The target was a cupin domain-containing protein from Phenylobacterium.

Target sequence: MAHLAVKNVSTLNLASLAQELSGAWGRSVLGDVGGVKLKLFRTDGQGLDPEVHEDWAEALLMVEGDLTLVLDGEDVRLSAGDLQLIPAGCVHAIRPGAKAAFLLFDPEP

Starting nanobody (numbered sequentially, not by an antibody scheme): QVQLQESGGGLVQAGGSLRLSCAASGSVSGIGSMDWDRQAPGKQRELVATITDTGVPIYADSVKGRFTISRDNAKNTVYLQMNSLKPEDTAVYYCNAFKVDSSRKPRDYWGQGTQVTVSS

In silico complex, binder last:
């Protein structure tokens, strides 16, 4: 039985693409699904100071490496394959020292 | 603070070409990626193309092969070459720049947009 080739559809390898990002918070926006942007990030040691989004949640999928997310003051250690929901109203930060890449599901308008 | 100014929009016949430019000014050090989004009347804003500070482009499937994103880091300017334009490319095109600022906070900056109209 002949297989139909998938045409005009891109496949992205997140780990490979992450290696093309700079470690100084390199970012690639990969697309949008139903109003949610898919953003790939890479960091090699820099953290992010606390933020809060009162009106939307985010989700963070670890692609490579490890990081510590601070979630309403509590450390959450994340590694490749972990998915973390960050609820609306939840203060969140990333501790310095991470060597990681992650995919952010971001409905930010 | 980063300010973005788009230019190069206009009216063009289907099959034609346009080149959009977006110049960044202000606190331009550390701009990580620059993007083009578009919004057609009655539709949600959508990604068209992105380019990282290392020059790696990603395109929406609807424009792949027709559009080319490039950047000139010395001028802090991103370009979108749009070839083989179709009426469905009609939209306001918005430029974005992303950076992590000196307060270690991620920031997106947006231009005011430039209209592209493709007539049949």
């Amino acid at each position: 039985m002949a297989h139909l080739a998938v045409k005009n559809v891109s496949t992205l390898n997140l780990a490979s693409l992450a290696q093309e990002l700079s470690g100084a918070w390199g970012r690639s926006v990969l697309g949008d699904v139903g109003g949610v942007k898919l953003k790939l990030f890479r960091t090699d040691g820099q953290g992010l100071d606390p933020e809060v989004h009162e009106d939307w949640a985010e989700a963070l999928l670890m692609v490579e490496g490890d990081l510590t997310l601070v979630l309403d003051g509590e450390d959450v250690r994340l590694s490749a394959g972990d998915l973390q929901l960050i609820p609306a109203g939840c203060v969140h930060a990333i501790r310095p020292g991470a060597k990681a890449a992650f995919l952010l599901f971001d409905p930010e308008p | 603070q980063v300010q973005l100014q788009e230019s190069g929009g206009g009216l063009v016949q289907a099959g034609g070409s346009l080149r959009l430019s977006c110049a960044a000014s202000g606190s331009v050090s550390g701009i990580g990626s620059m993007d083009w989004d578009r919004q057609a009347p009655g539709k949600q804003r959508e990604l068209v193309a992105t380019i990282t500070d290392t020059g790696v482009p990603i395109y929406a499937d609807s424009v792949k092969g027709r559009f080319t994103i490039s950047r000139d880091n010395a001028k802090n300017t991103v370009y979108l070459q749009m070839n083989s334009l179709k009426p469905e490319d009609t939209a306001v095109y918005y430029c974005n720049a992303f950076k992590v600022d000196s307060s270690r906070k991620p920031r997106d900056y947006w231009g005011q947009g430039t209209q592209v109209t493709v007539s049949s």

All structures and effects on binding were computed rather than measured, with each outcome reflecting a prediction of how well the interface fitted together.

## Round 1: T50Y

The T50Y mutation replaced a CDR2 threonine that rested against target Val29. Predicted affinity decreased sharply, and the starting nanobody remained the current lead. The mutant could not be placed reliably on the target, so its contacts were unknown. A tyrosine ring may have been too large for the space beside this target strand.

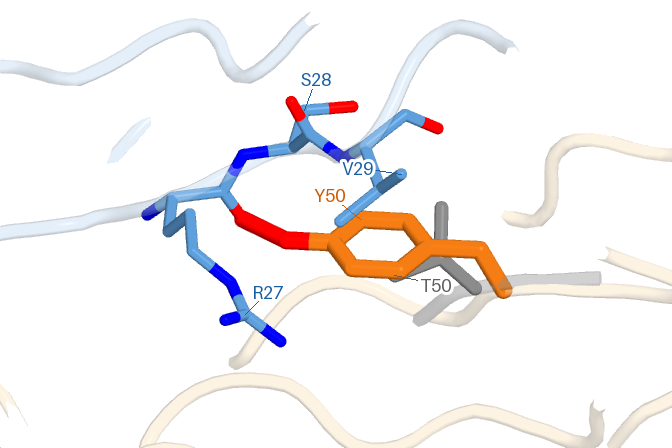
T50Y near target Arg27, Ser28 and Val29, with the old side chain in gray, the new one in orange and target residues in blue. In every panel, a dashed line is a polar contact in that particular model; the discussion ignores those that don't recur across predictions.

## Round 2: G32N

G32N added a side chain at a CDR1 glycine that had no consistent contact with the target. The mutant was predicted to bind more tightly and became the current lead. Asn32 lay against target Gly26 and hydrogen-bonded to the backbone of target Arg27, while framework Leu47 gained contacts with target Gly31 and Asp32. The amide probably helped by satisfying an exposed backbone group on the strand.

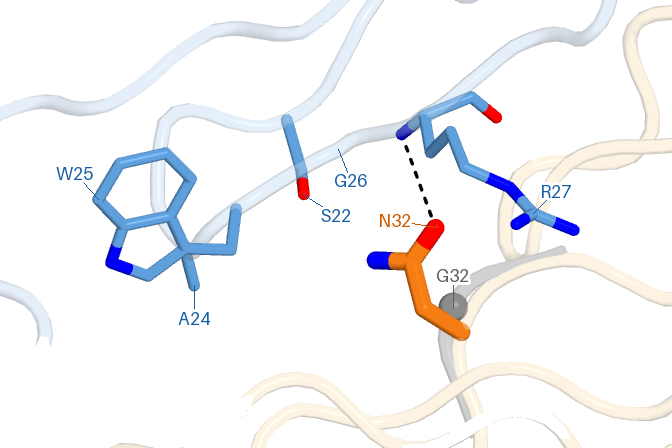
G32N with target Trp25, Gly26 and Arg27.

## Round 3: P106M

In CDR3, P106M replaced a proline that touched target Leu48 and Glu51. The predicted effect was positive, and the mutation was carried forward. Met106 kept the Leu48 contact and exchanged Glu51 for target Trp25 and Phe41. A longer, flexible nonpolar side chain likely suited this hydrophobic patch better than the compact proline ring.

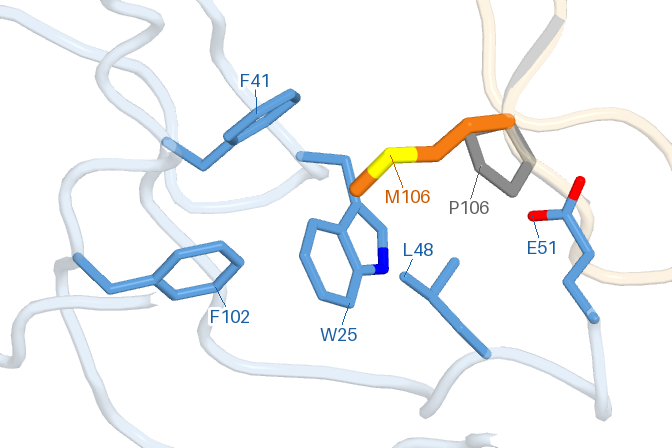
P106M among target Trp25, Phe41, Leu48 and Glu51.

## Round 4: T50V

T50V exchanged the hydroxyl of binder Thr50, next to target Val29, for a methyl group. The result was a predicted loss, and threonine was retained. Val50 still touched Val29, but binder Ser33, Gln44 and Leu47 lost hydrogen bonds to the target, even as CDR2 gained contacts with target Ser22. Since valine and threonine are similar in size, the hydroxyl may have helped to seat the nanobody.

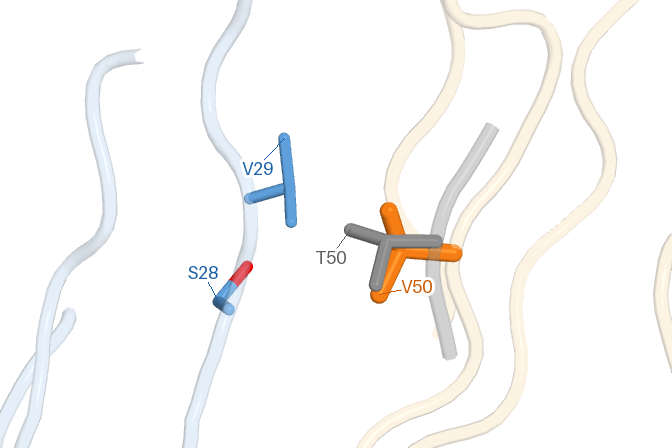
T50V beside target Ser28 and Val29.

## Round 5: S33D

Ser33 in CDR1, which hydrogen-bonded to target Arg27, was mutated in S33D. Predicted affinity was essentially unchanged, and the current lead stood. Asp33 formed a salt bridge with Arg27, while binder Ile58 lost contact with target Leu17. Binder Asp35 and Asp108 already paired with this arginine, so further negative charge may have had little to add.

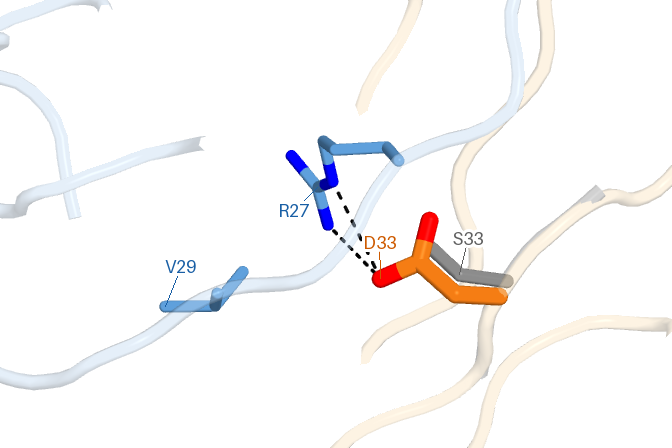
S33D with target Arg27 and Val29.

## Round 6: T54V

T54V altered a CDR2 threonine that hydrogen-bonded to the backbone of target Glu20. The predicted effect was neutral, and the mutation was not kept. Val54 only grazed Glu20, and binder Asp61 lost contact with target Val9. The hydrogen bond apparently contributed little, perhaps because water could take its place.

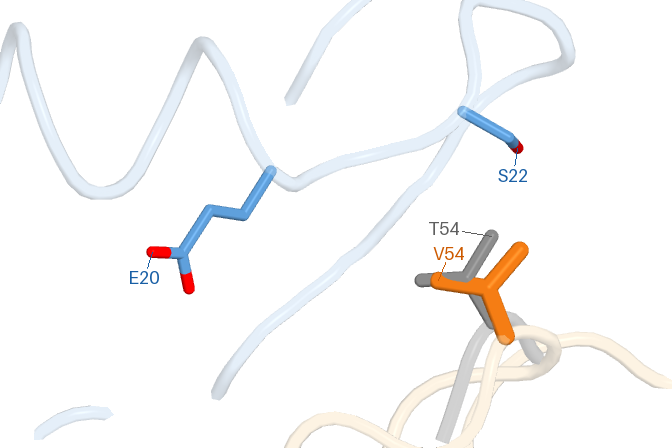
T54V near target Glu20 and Ser22.

## Round 7: M106L

M106L replaced the binder methionine lying against target Trp25, Phe41 and Leu48. The mutant was predicted to bind about as tightly as the current lead, which kept Met106. Leu106 touched Phe41 and Leu48 but not Trp25. Among other shifts, binder Asp108 gained a salt bridge with target Lys39. Methionine and leucine both reached Phe41 whereas proline did not, suggesting that nonpolar contact with this ring was the useful feature.

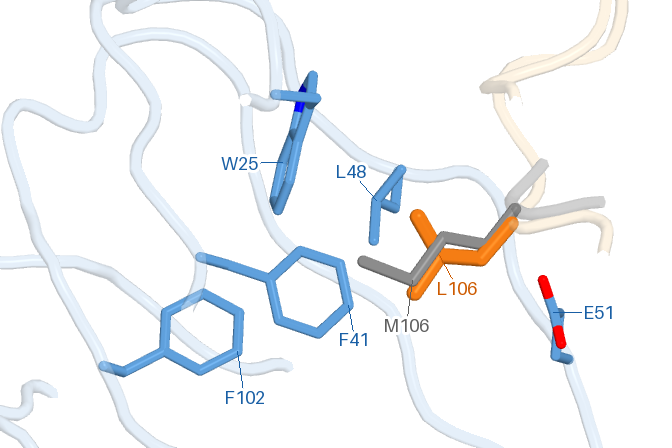
M106L among target Trp25, Phe41 and Leu48.

## Round 8: S33Y

S33Y put an aromatic ring in place of the binder serine that hydrogen-bonded to target Arg27. A large predicted loss followed, and Ser33 stayed. Tyr33 touched target Leu21, Gly26 and Arg27 and bonded to the Arg27 backbone, but binder Asn32 lost its own bond to that backbone. Framework Gln44 and Leu47 also lost contacts. The ring probably made room for itself by displacing its neighbors.

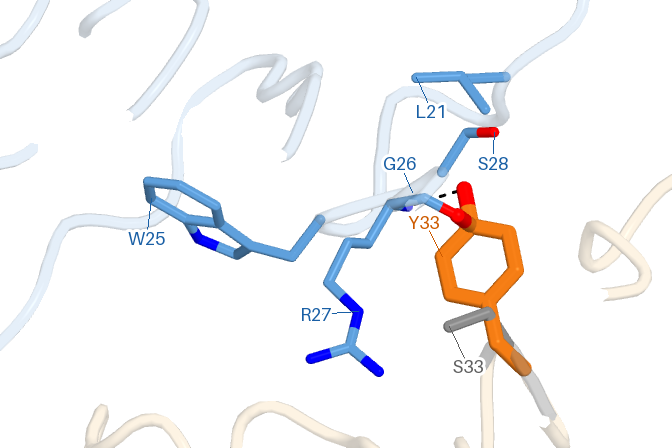
S33Y with target Leu21, Gly26 and Arg27.

## Round 9: R104H

R104H changed a CDR3 arginine that lay against target Asp49, forming both a salt bridge and a backbone-to-backbone hydrogen bond with it. Predicted affinity held steady, and arginine was retained. His104 preserved the packing and the backbone bond without the salt bridge, which suggested that the charge pair was dispensable.

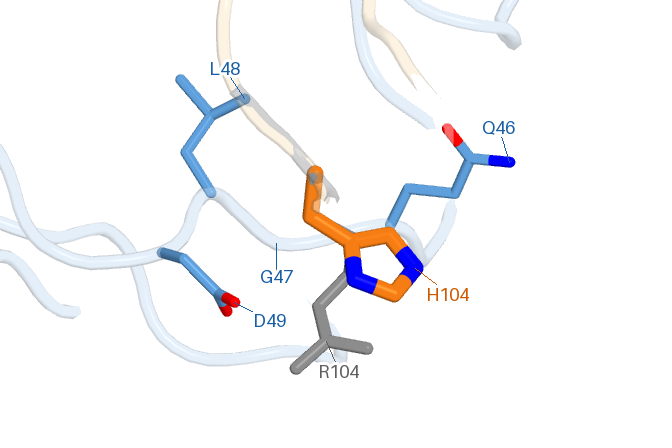
R104H beside target Gln46, Gly47, Leu48 and Asp49.

## Round 10: T52E

In CDR2, T52E replaced a threonine that made only glancing contact with target Leu21, Arg27 and Ser28. Predicted affinity increased, and this mutant became the current lead. Glu52 pressed against Leu21 and Arg27 and hydrogen-bonded to the backbone of target Ser22. Binder Thr54 and Gly55 gained bonds to the target backbone at Ser22 and Glu20, respectively. Binder Ser33 shifted its bond to the Arg27 backbone, and Thr50 lost contact with target Val29. The longer polar side chain seemed to bridge a gap and draw CDR2 against the target.

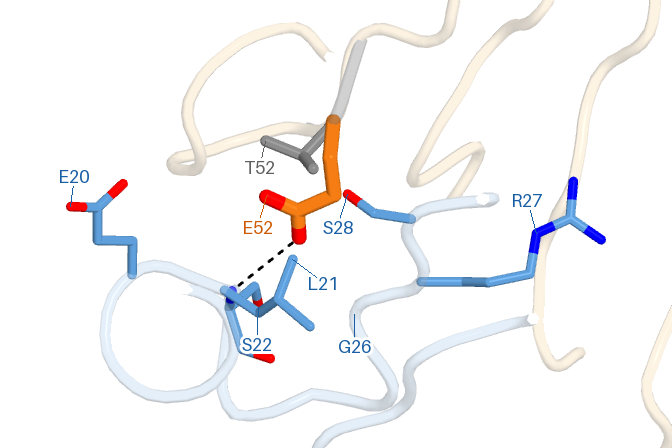
T52E with target Glu20, Leu21, Ser22 and Arg27.

## Round 11: R104Y

R104Y replaced binder Arg104, which by then touched target Gly47 and Leu48 as well as pairing with Asp49. The mutation was expected neither to help nor to hurt and was not adopted. Tyr104 kept only the packing and backbone hydrogen bond with Asp49. As with histidine, the main-chain interaction appeared to matter more than the identity of the side chain.

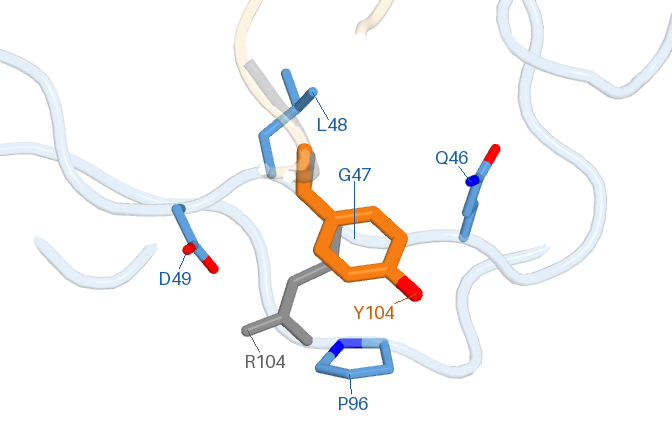
R104Y near target Gly47, Leu48 and Asp49.

## Round 12: E52I

E52I substituted isoleucine for the binder glutamate that touched target Leu21 and Arg27 and bonded to the Ser22 backbone. The mutant was predicted to bind more weakly, so Glu52 remained. Ile52 contacted target Glu20, Leu21 and Ser28, but the bonds to the target backbone acquired in round 10 disappeared. Nonpolar packing apparently could not replace a side chain able to reach that backbone and accept a hydrogen bond.

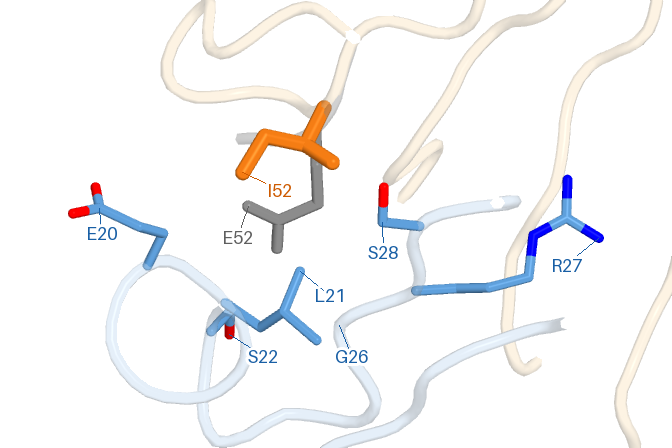
E52I with target Glu20, Leu21, Ser22, Arg27 and Ser28.

## Round 13: S103L

S103L enlarged a CDR3 serine that only brushed target Asp49. The predicted effect was strongly negative, and the mutation was dropped. Leu103 likewise made little contact, while binder Gln44, Leu47 and Gly55 lost interactions elsewhere. The local contacts did not explain the result, although a hydrophobic residue might have altered the loop's conformation.

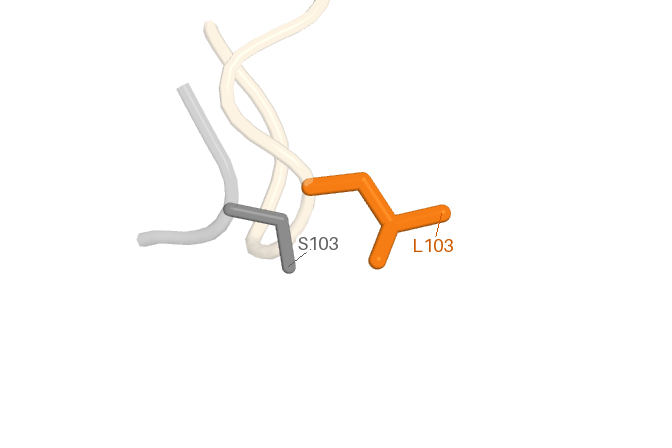
S103L, with no target residue near enough to be drawn.

## Round 14: T54S

T54S removed a methyl group from binder Thr54, which hydrogen-bonded to the target backbone at Glu20 and Ser22. There was no appreciable predicted gain or loss, and the current lead was kept. Ser54 touched Ser22 without either bond, and binder Arg104 gained contact with target Gln46. Together with T54V, this suggested that the position tolerated small side chains whether or not they formed hydrogen bonds.

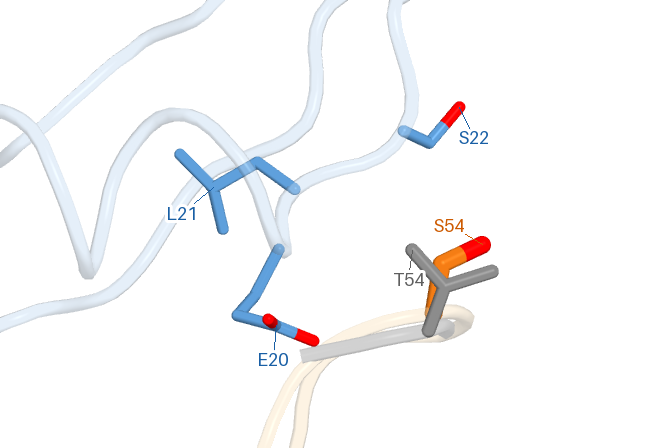
T54S beside target Glu20, Leu21 and Ser22.

## Round 15: K105G

K105G removed the side chain of a CDR3 lysine that lay along target Asp49 and hydrogen-bonded to the backbone of target Pro50. The mutant was predicted to bind far more weakly, and Lys105 was retained. No dependable model of the complex emerged. Loss of the lysine's contacts, the added flexibility of glycine, or both may have unsettled the loop.

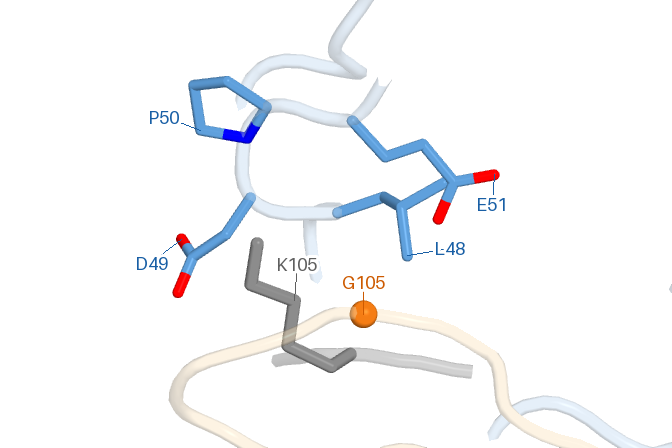
K105G near target Leu48, Asp49, Pro50 and Glu51.

## Round 16: F98E

F98E introduced an acid at the CDR3 phenylalanine that rested against target Arg27 and Phe41. This was expected to hurt binding severely, and the current lead was unchanged. Glu98 formed salt bridges with target Arg27 and Lys39, but it lost the Phe41 contact and sat near the like charge of target Asp106. Binder Asp108 also came close to target Glu108, and binder Asn32 and Leu47 lost hydrogen bonds. The new charge pairs probably could not offset the repulsion and the lost aromatic packing.

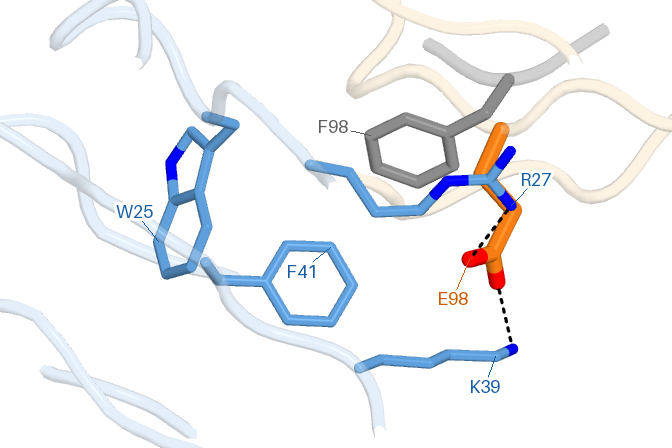
F98E among target Trp25, Arg27, Lys39 and Phe41.

## Round 17: S103D

S103D placed a negative charge at binder Ser103, which was in marginal contact with target Asp49. Predicted affinity stayed about level, and serine was kept. Asp103 also scarcely reached the target. The contrast with leucine suggested that this position suited a small polar residue, possibly because it faced solvent.

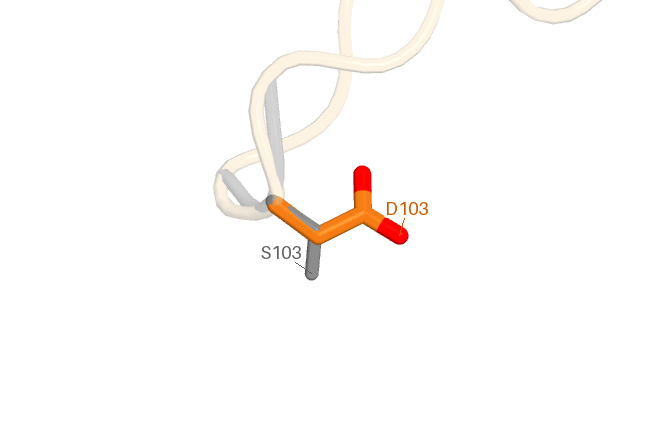
S103D, with no target residue within drawing distance.

## Round 18: V100Y

In CDR3, V100Y replaced a valine that touched target Trp25 and Leu48. The predicted effect was negligible, and the mutation was not carried forward. Tyr100 kept the Trp25 contact, gave up Leu48, touched target Gln46 and hydrogen-bonded to the backbone of target Gly47. The new interactions may simply have balanced the lost packing.

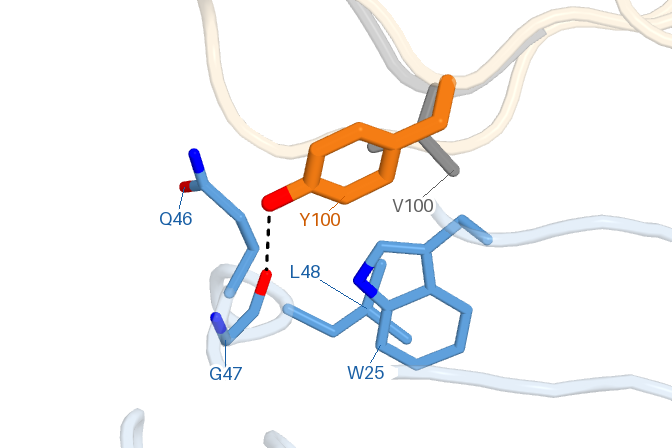
V100Y with target Trp25, Gln46, Gly47 and Leu48.

## Final design

The best design combined G32N/T52E/P106M and was predicted to bind far more tightly than the starting nanobody, with a confidently modelled interface.

Final sequence: QVQLQESGGGLVQAGGSLRLSCAASGSVSGINSMDWDRQAPGKQRELVATIEDTGVPIYADSVKGRFTISRDNAKNTVYLQMNSLKPEDTAVYYCNAFKVDSSRKMRDYWGQGTQVTVSS

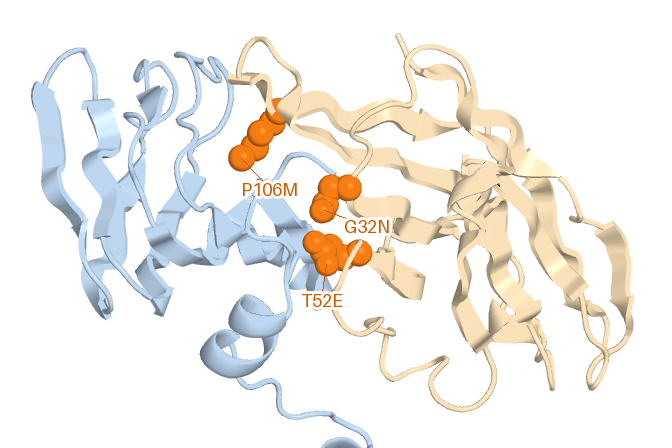
The final complex, with the target in pale blue, the nanobody in pale orange and the G32N/T52E/P106M side chains as orange spheres.

## What the predictions favored

The modelled interface centered on target Arg27, which paired with binder Asp35 and Asp108, hydrogen-bonded to Asn96 and lay against Phe98. Framework residues extended the interface, including binder Asp37 opposite target Lys37 and binder Leu47 along target Val29 to Asp32. Of these binder residues, only Phe98 was mutated, so the importance of the others was inferred from contacts alone.

The predictions favored polar side chains that reached the target backbone, namely asparagine at binder position 32 and glutamate at 52. They also favored nonpolar cover for the patch formed by target Trp25, Phe41 and Leu48, supplied by methionine or leucine at 106 alongside Phe98. Binder positions 54, 100 and 104 tolerated the substitutions tried, with no predicted gain.

The predictions argued against tyrosine at binder positions 33 and 50, valine in place of Thr50, isoleucine in place of Glu52, an acid at 98, leucine at 103 and glycine in place of Lys105. Mutations that added salt bridges to target Arg27 brought no predicted benefit. The favored binder kept small polar residues at 33, 50 and 103, hydrogen-bonded to the target's exposed backbone and covered its hydrophobic patch.